# Mutating a helical minibinder against a META domain-containing protein

A phenylalanine on a strand marks this site on a META domain-containing protein from Chitinophagaceae. Nearby runs a loop bearing a glutamate, a proline and two valines. The binder has 73 residues in three helices. Every structure and binding effect here is computed, and nothing has been measured.

Target sequence: MRLLRTMLLATLACGVLCTYSVDAFAQKKKKKKERTHAELENTHWSLFEMNGEPVVTPADSKEVYIKLVDKKSKLEGYTGCNLITGNYDLGKETIEFSAATTERFCTDMSTEKYVMTALNDANRYVLNGFHLMLYKDTYLLAVFEAKYYEE

Starting binder: NREKEREIREYYERLARFIRRNAESEEDREYALSILKELAEAYAELGDPEAFKLEAMRVIAELLREFQRRRAQ

Computed backbone of the complex, before any changes:
Amino acid sequence: MRLLRTMLLATLACGVLCTYSVDAFAQKKKKKKERTHAELENTHWSLFEMNGEPVVTPADSKEVYIKLVDKKSKLEGYTGCNLITGNYDLGKETIEFSAATTERFCTDMSTEKYVMTALNDANRYVLNGFHLMLYKDTYLLAVFEAKYYEE
Amino acid sequence: NREKEREIREYYERLARFIRRNAESEEDREYALSILKELAEAYAELGDPEAFKLEAMRVIAELLREFQRRRAQ
């Protein structure tokens, strides 16, 4: 009870900006039919963590993400600088990417290097709720979080 | 157990440093640090450092995004 209320209060603290009574009511209604996990394919996978710290996208910037589109097994996304295109090949718990980027230059290419290294090296994946972990064997390469945008 | 509590404390300290670097106002830093502290204490009680890391990252990232939104307006 206390742990759940603490977690809930932390989340609602983000929304304290004058609308929390409306947000609480809407949140209550949505709980009846909420997702309990994400699907690997057709999900917007936002980069969740880099170098042990959360990834926070500035409000005026495009989010770093990947998406595995099940039609023709297409990979798409954004590295923080360039668009990602390509394909993926799924096995039972294995995955391989064939990924390329557009060739724009940005002053900070470190996130692109991180993401593309993870895609190039990955051979396994794990889904845990709304998180996607890409691995090379037992070595964790990257963590993504499922995002669902309401209209 | 002590090892799990140590893992939570070590990650708490890492995220606390991240908050200090990325929250621009003292009020925002103090608020985010207080939320992180509550999470660390709760998950130390549960003994689940992996869940702490995921939840703390998610909550702190959302707080920092909200702080950025308010300042941009």
């Amino acid at each position: 009870m206390r742990l759940l209320r603490t977690m809930l209060l932390a989340t609602l603290a983000c929304g304290v900006l004058c609308t929390y009574s409306v947000d609480a009511f809407a949140q209550k209604k949505k709980k009846k039919k909420e997702r309990t996990h994400a699907e690997l394919e057709n999900t917007h996978w936002s980069l969740f963590e880099m170098n042990g710290e959360p990834v926070v996208t500035p409000a005026d910037s495009k989010e770093v993400y990947i998406k595995l589109v099940d039609k023709k097994s297409k990979l798409e996304g954004y590295t923080g600088c360039n668009l990602i295109t390509g394909n993926y090949d799924l096995g039972k718990e294995t995955i391989e990417f064939s990924a390329a980027t557009t060739e724009r230059f940005c002053t900070d290419m470190s996130t692109e290097k991180y993401v593309m290294t993870a895609l190039n090296d990955a051979n396994r994946y794990v889904l845990n709720g709304f998180h996607l972990m890409l691995y090379k064997d037992t070595y964790l390469l990257a963590v993504f979080e499922a995002k669902y945008y309401e209209e | 157990n002590r090892e799990k509590e140590r893992e939570i404390r070590e990650y708490y300290e890492r995220l606390a440093r991240f908050i200090r670097r990325n929250a621009e106002s003292e009020e925002d830093r103090e608020y985010a640090l207080s939320i992180l502290k509550e999470l660390a204490e709760a998950y130390a009680e549960l003994g689940d450092p992996e869940a702490f890391k995921l939840e703390a990252m998610r909550v702190i990232a959302e707080l920092l995004r909200e702080f950025q939104r308010r300042r941009a307006q």

Initially, the binder's helix 1 lies along the target's loop, while helix 3 spans both the loop and the target's Phe48. Mutated residues always belong to the binder. Each candidate is built on the best design so far and compared with it.

## 1. Candidate Y31F, M57V, L64K

On helix 3, Met57 rests against the target's Phe48, Glu49 and Pro54, and Leu64 against its Val56. Tyr31, on helix 2, has no steady contact.

The binder with these mutations is a weaker predicted hit than the starting design. No reliable binding position emerges. Valine may lack methionine's reach, and lysine puts a charge where leucine covered a nonpolar side chain.

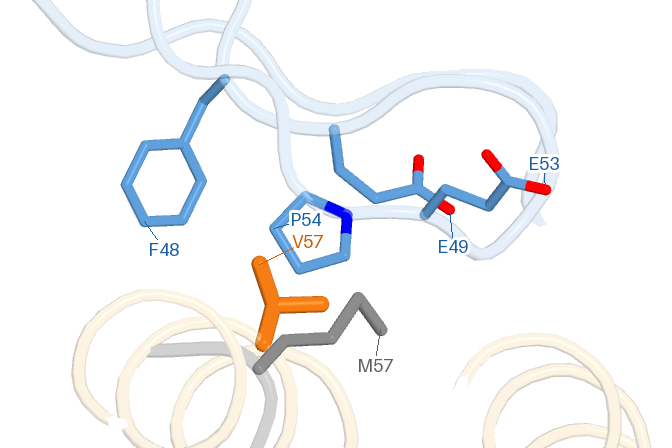
M57V near the target's Phe48, Glu49 and Pro54, with the old side chain gray, the new one orange and target residues blue. Here and below, any dashes link polar atoms that lie close in one sampled model; the description keeps to bonds found in a majority of the models.

## 2. Candidate R21D, M57V, V59Y

Arg21, on helix 1, forms a salt bridge with the target's Glu53. Met57 lies across the target's Phe48 and Pro54, and Val59 grazes its Ala10.

Here is what the set does in the model: it lowers affinity sharply. The binder's placement is uncertain. Aspartate would turn attraction to Glu53 into repulsion, probably compounding the shortened side chain at 57.

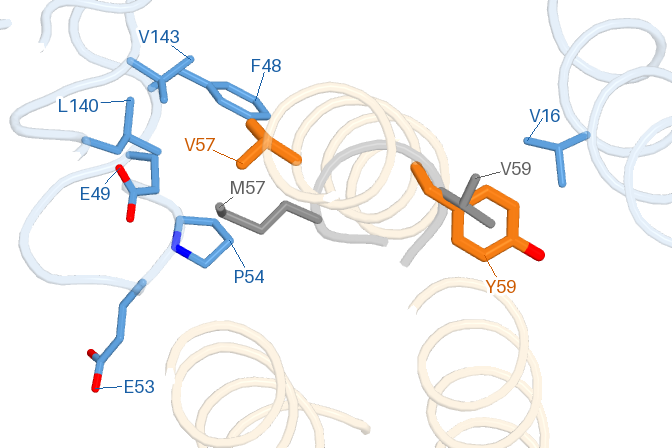
M57V and V59Y, with target residues including Val16, Phe48 and Pro54.

## 3. Candidate A61L, L63V

Both positions are on helix 3. Ala61 lightly touches the target's Pro54, Val55 and Val56, while Leu63 has no lasting partner.

Introduced into the starting design, the pair produces a large predicted loss in binding. No dependable complex forms. Alanine's light contact could mean that space is tight, in which case leucine would push the helix off the loop.

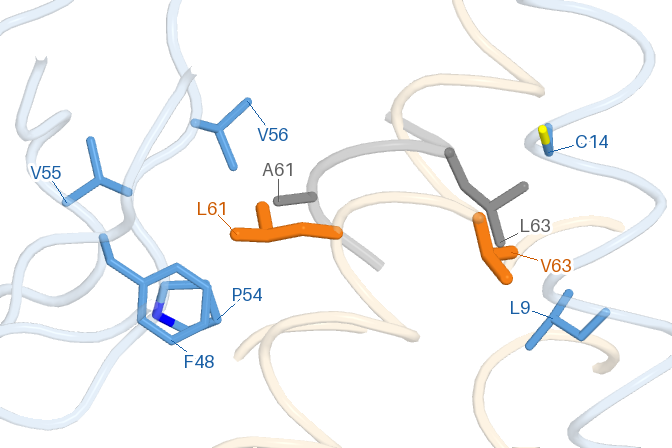
A61L and L63V, with target residues including Pro54, Val55 and Val56.

## 4. Candidate Y11H, F18L, E45F

On helix 1, Tyr11 hydrogen-bonds to the backbone of the target's Gly52, and Phe18 covers its Glu53, Pro54 and Val56. Glu45, on helix 2, brushes the target's Arg2.

This binder is a much weaker predicted hit than the best design so far. Its contacts cannot be assigned with confidence. One plausible cost is that leucine covers less of the loop than a broad aromatic ring does.

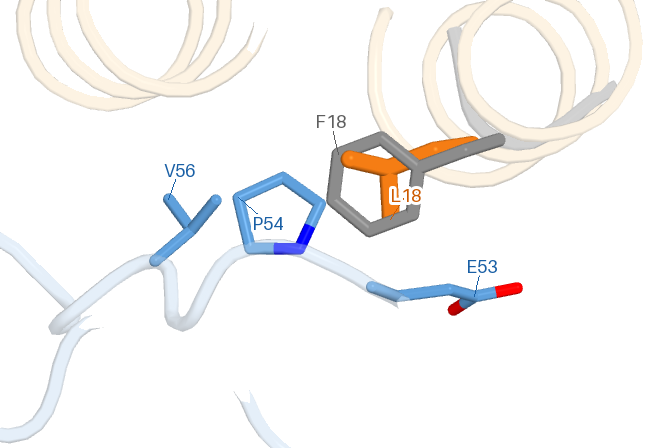
F18L beside the target's Glu53, Pro54 and Val56.

## 5. Candidate E55Y, L63F

Glu55 and Leu63 sit on helix 3, and neither touches the target consistently.

In the model, these aromatic replacements lower affinity greatly. The binder finds no convincing position, and the original contacts do not explain why.

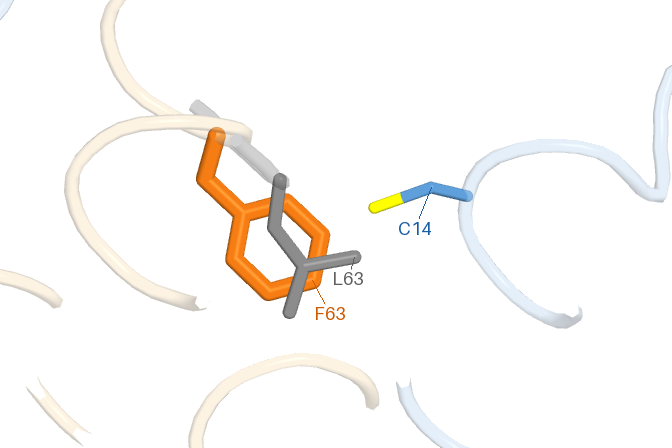
L63F near the target's Cys14, with the variant overlaid on the earlier design's pose.

## 6. Candidate R14M, R21H, E45D

Arg14, on helix 1, hydrogen-bonds to the backbone of the target's Asn51 and leans on its Gly52. Arg21 pairs with the target's Glu53, and Glu45 skims its Arg2.

Together, the mutations produce a large loss in computed binding. The docking is unresolved. Methionine cannot donate arginine's hydrogen bond, and histidine is shorter and mostly neutral, so helix 1 may lose its polar hold on the loop.

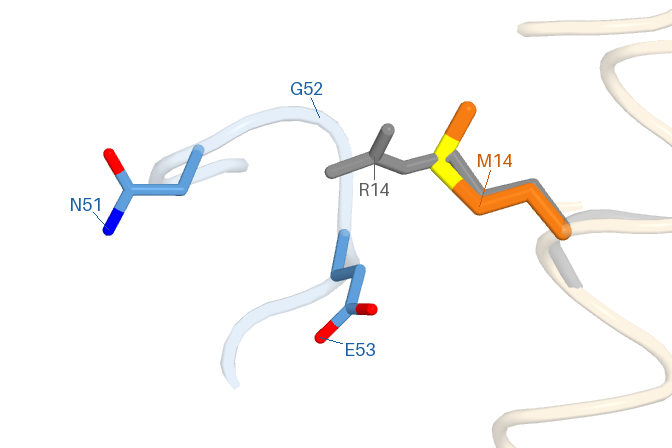
R14M by the target's Asn51, Gly52 and Glu53, with the variant superposed on the earlier design's pose.

## 7. Candidate L54A, R58H, A61R

The binder's Leu54, on helix 3, nestles against the target's Phe48 and His131. Arg58 lightly contacts the target's Thr11, Phe48 and Glu145, and Ala61 just meets the loop.

The resulting binder is a far weaker predicted hit. No trustworthy arrangement appears. The set removes nonpolar bulk over the strands and adds a long, charged side chain beside the loop, and either could unseat the helix.

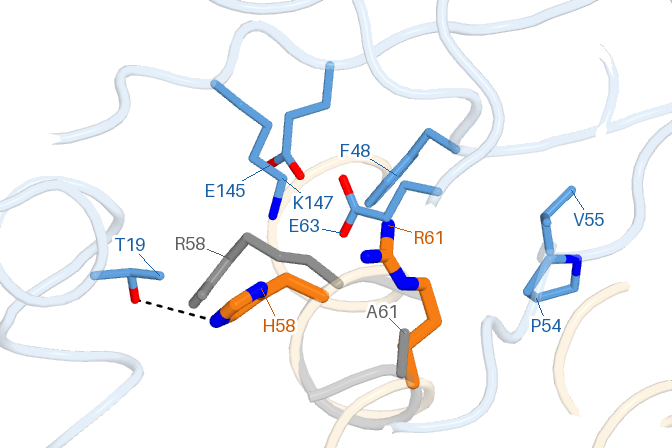
A61R and R58H, with target residues including Phe48, Pro54, Val55 and Glu145.

## 8. Candidate E50L, L54F

Glu50, on helix 3, has no steady target contact. One turn along, Leu54 sits against the target's Phe48 and His131.

Here is what the pair does to this binder: it raises predicted affinity. Both mutations are carried forward.

Phe54 keeps leucine's partners, and Leu50 grazes the target's Asn128. The pose shifts: Lys53 gains a salt bridge with the target's Glu49, Met57 reaches its Glu53, and Tyr11 loses its hydrogen bond. A flat ring probably fits the target's aromatic patch better, although its effect cannot be separated from that of E50L.

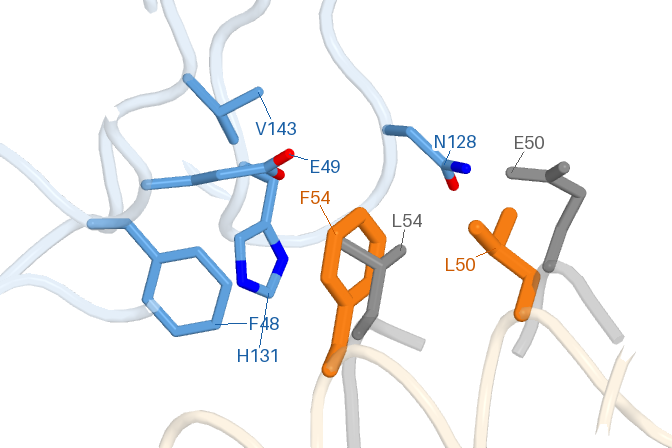
L54F and E50L, with target residues including Phe48, Asn128 and His131.

## 9. Candidate K37E, E62A, Q68K

Lys37 on helix 2 and Glu62 on helix 3 make no regular contact. Gln68 brushes the target's Val56, Pro58 and Ala59.

Introduced into the best design so far, the trio produces a predicted gain in binding, and all three mutations stay.

None of the new side chains holds a steady contact, but the pose moves again. Arg58 now lies against the target's Phe48 and forms a salt bridge with its Glu145, while Arg65 hydrogen-bonds to the backbone of its Thr57. The benefit seems indirect. Removing Glu62, a turn from Arg58, might free that arginine to face the target.

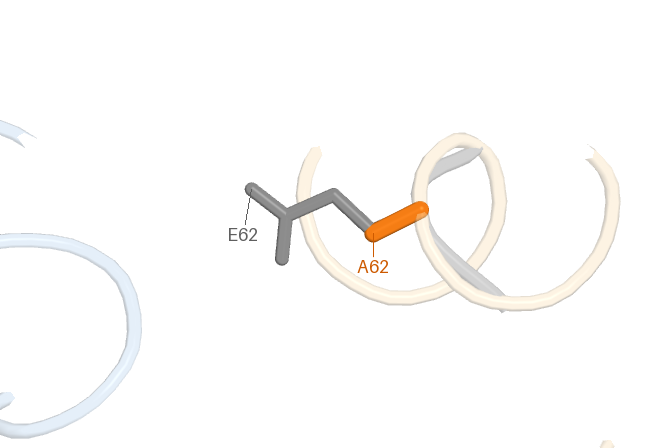
E62A, with the old binder overlaid on the new pose and no target residue close enough to draw.

## 10. Candidate K53L, F54M, R65F

Lys53 pairs with the target's Glu49, and Phe54 contacts its Phe48, His131 and Val143. Arg65 bonds to the backbone of the target's Thr57.

The binder with these mutations is a much weaker predicted hit than candidate 9. It has no well-defined placement. Leucine and phenylalanine cannot replace the polar interactions, and flexible methionine may fill the patch less well than a ring.

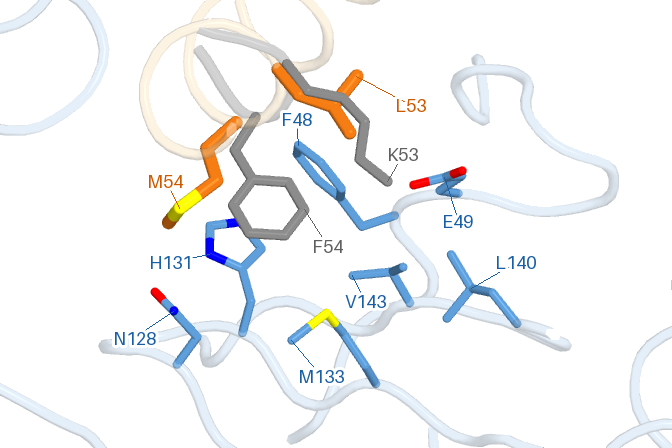
F54M and K53L near the target's Phe48, Glu49 and His131, with the variant placed on the earlier design's pose.

## 11. Candidate F54L, A61Y

Phe54 covers the target's Phe48, His131 and Val143, and Ala61 sits lightly against its Pro54, Val55 and Val56.

These mutations lower modelled affinity steeply, leaving the binding position in doubt. Leucine at 54 was compatible with the starting complex, so suspicion also falls on tyrosine crowding the loop at 61.

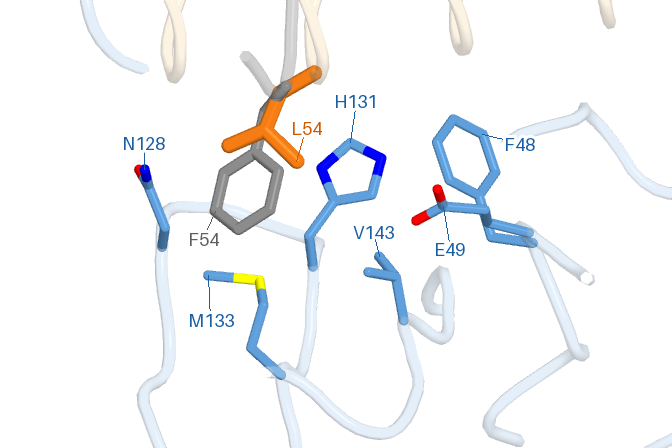
F54L among target residues including Phe48, His131 and Val143.

## 12. Candidate A42M, R58L

Ala42, on helix 2, touches the target's Thr6. Arg58 rests on the target's Phe48 and pairs with its Glu145.

Added to the best design so far, the pair produces a large predicted loss in binding. No credible pose results. Leucine offers a nonpolar surface but no charge, so losing the salt bridge is a likely contributor.

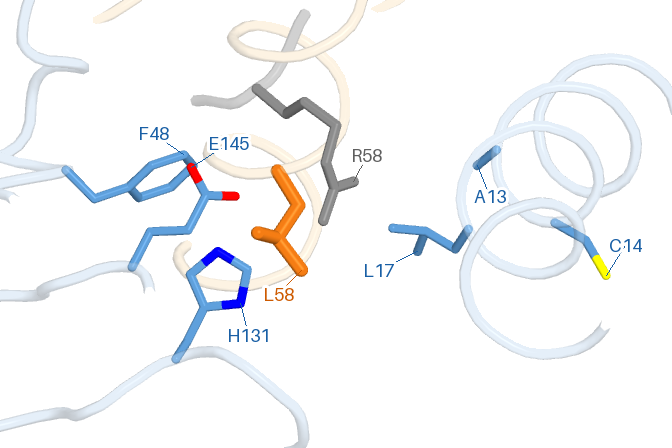
R58L, with target residues including Phe48, His131 and Glu145.

## 13. Candidate A42L, F54Y

Ala42 lies against the target's Thr6, and Phe54 against its Phe48, His131 and Val143.

This binder is a weaker predicted hit than the best design so far. In a shifted pose, Tyr54 retains Phe48 and His131 but loses Val143, and Leu42 has no steady partner. The ring still seems to suit the patch, though its hydroxyl may be awkward beside nonpolar valine.

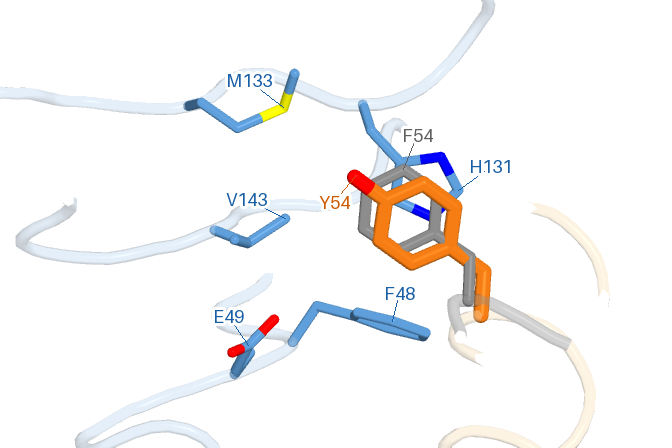
F54Y among target residues including Phe48, His131, Met133 and Val143.

## 14. Candidate R9E, Y11H, A42R

Arg9 and Tyr11, on helix 1, have no steady target contact in the current pose. Ala42 touches the target's Thr6.

Here is what the set does in the model: it raises affinity. All three mutations pass into the best design so far.

None of the new residues contacts the target consistently, so the contacts do not explain the gain. Evidently the touch at Thr6 is dispensable. Y11H also appears here without the collapse seen in candidate 4, which points toward the other mutations in that set.

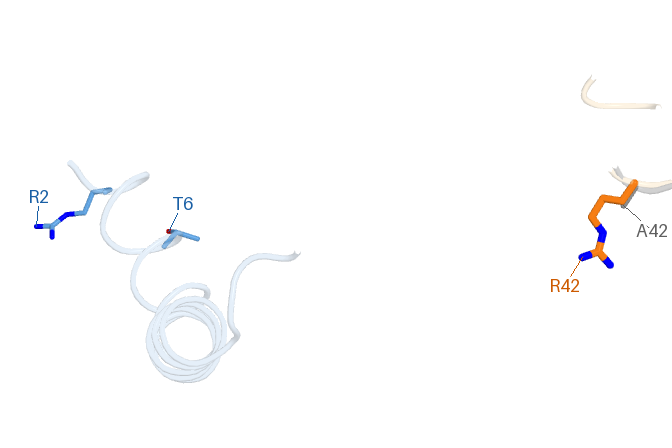
A42R near the target's Arg2 and Thr6.

## 15. Candidate F54A, R58K

Phe54 now contacts the target's Met133 as well as its Phe48, His131 and Val143. Arg58 still engages the target's Phe48 and Glu145.

Introduced into candidate 14, the pair produces a large loss in computed binding. The binder cannot be placed reliably. Alanine would leave the patch uncovered, and lysine, though positive, lacks arginine's flat group for stacking and multiple hydrogen bonds.

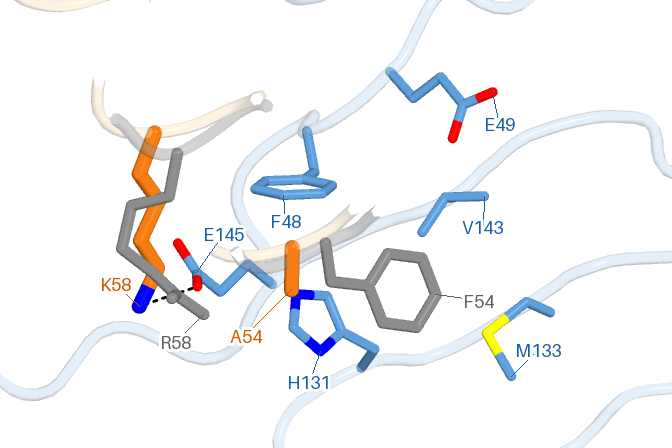
F54A and R58K, with target residues including Phe48, Met133, Val143 and Glu145.

## 16. Candidate L15F, F18Y, K68R

On helix 1, Leu15 rests on the target's Pro54, and Phe18 spans its Glu53, Pro54 and Val56. Lys68 skims the target's Pro58.

The binder with these mutations is a far weaker predicted hit. Phe15 only grazes the target's Gly52, Tyr18 loses Val56, and Arg68 brushes that valine. Elsewhere, Arg14 and Met57 gain contacts with the target's Gly52, and Ile60 with its Pro54. These apparently cannot compensate for helix 1 fitting the loop less closely.

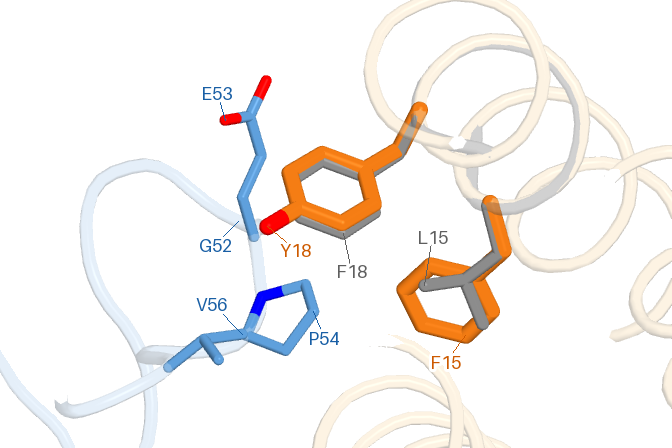
F18Y and L15F by the target's Gly52, Glu53, Pro54 and Val56, with the old binder overlaid on the new pose.

## 17. Candidate F54I, R65F, K68F

Phe54 fills the patch around the target's Phe48. Arg65 hydrogen-bonds to the backbone of the target's Thr57, and Lys68 lightly meets its Pro58.

In the model, this set lowers affinity greatly. Ile54 keeps the target's Phe48 and His131 but misses Met133 and Val143. Phe65 lies against the target's Val56 and Ala59, and Phe68 finds no steady partner. The new nonpolar contacts seem a poor exchange for the hydrogen bond and fuller coverage of the patch.

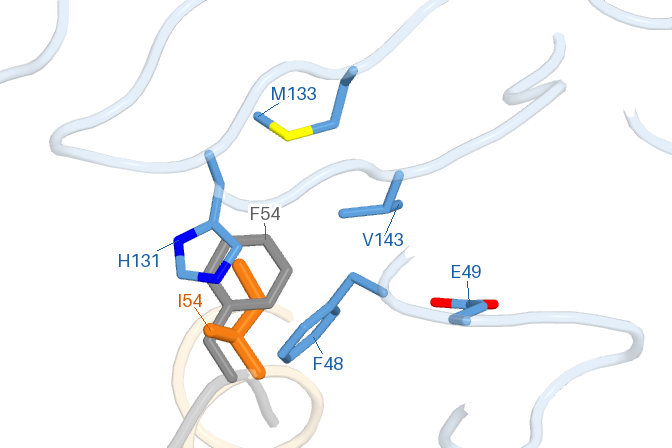
F54I among target residues including Phe48, His131, Met133 and Val143.

## 18. Candidate F54Q, M57N, A61F

Along helix 3, Phe54 covers the strand patch, Met57 spans the target's Phe48, Glu49, Glu53 and Pro54, and Ala61 just touches the loop.

Together, the mutations produce a large predicted loss in binding. The binder adopts a different pose, in which none of the three has a steady contact. Polar amides probably cannot replace the nonpolar center of the interface, and phenylalanine may be too large for position 61.

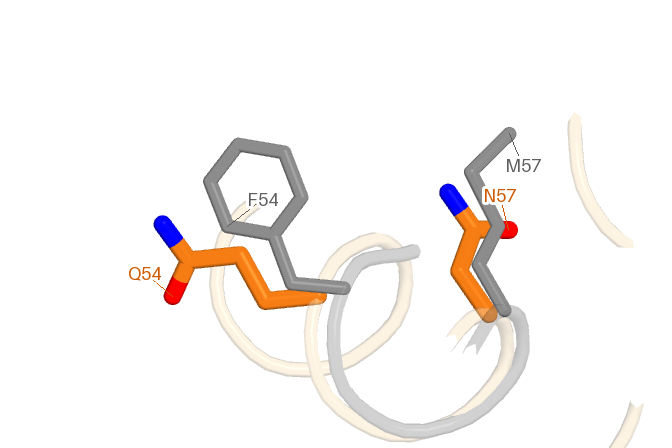
F54Q and M57N, with the old binder superposed on the new pose and no target residue within drawing range.

## 19. Candidate L50A, F54R

Leu50 grazes the target's Asn128, and Phe54 sits against its Phe48, His131, Met133 and Val143.

This binder is a much weaker predicted hit than the best design so far. It takes up another pose, with neither new residue steadily touching the target. Burying arginine's charge in a largely nonpolar patch is likely too costly.

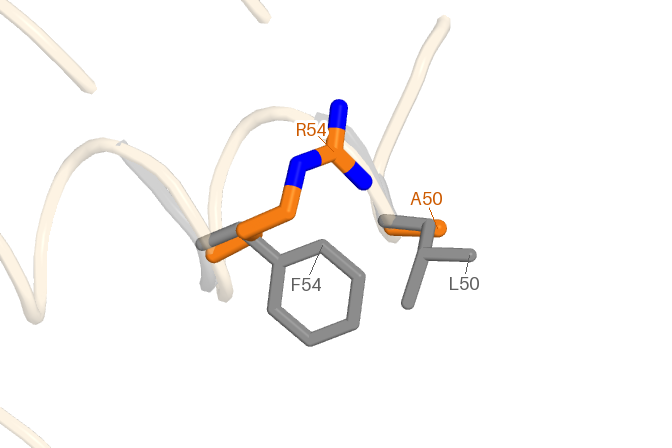
F54R and L50A, with the old binder overlaid on the new pose and no target residue near enough to show.

## What this target wants from a binder

The best design overall is candidate 14, carrying R9E, Y11H, K37E, A42R, E50L, L54F, E62A and Q68K. Its predicted binding is far better than that of the starting design, and its interface is modelled with confidence.

Final binder: NREKEREIEEHYERLARFIRRNAESEEDREYALSILEELAERYAELGDPLAFKFEAMRVIAALLREFKRRRAQ

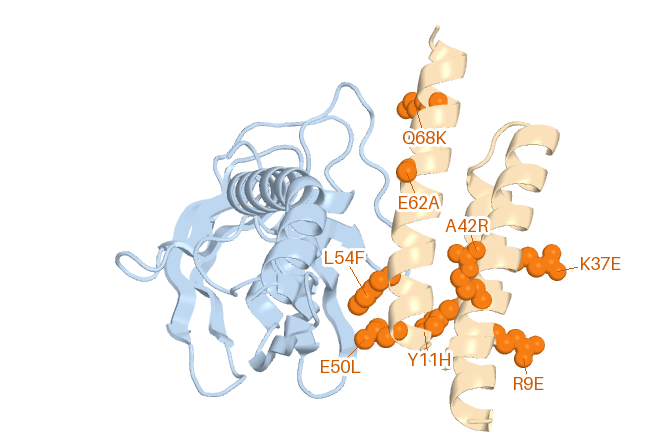
The final complex, with the target pale blue, the binder pale orange and side chains that differ from the start as orange spheres.

Every candidate combines mutations, so preferences at single positions are inferences. The predictions favor a nonpolar center on helix 3: phenylalanine at 54 over the target's Phe48, His131, Met133 and Val143, and a long, flexible methionine at 57 reaching from Phe48 to the loop. On that loop, they favor the binder's Leu15, Phe18 and Leu64 covering the target's Pro54 and Val56.

Around this center, they favor positive side chains. The binder's Arg21, Lys53 and Arg58 pair with the target's Glu53, Glu49 and Glu145, respectively, and Arg65 donates a hydrogen bond to the backbone of the target's Thr57.

The predictions argue against enlarging Ala61, shortening Met57, exchanging Phe18 or Phe54 even for tyrosine, or replacing those positive residues. Positions outside the interface offer more room for change, but mutations there accompany both predicted gains and losses.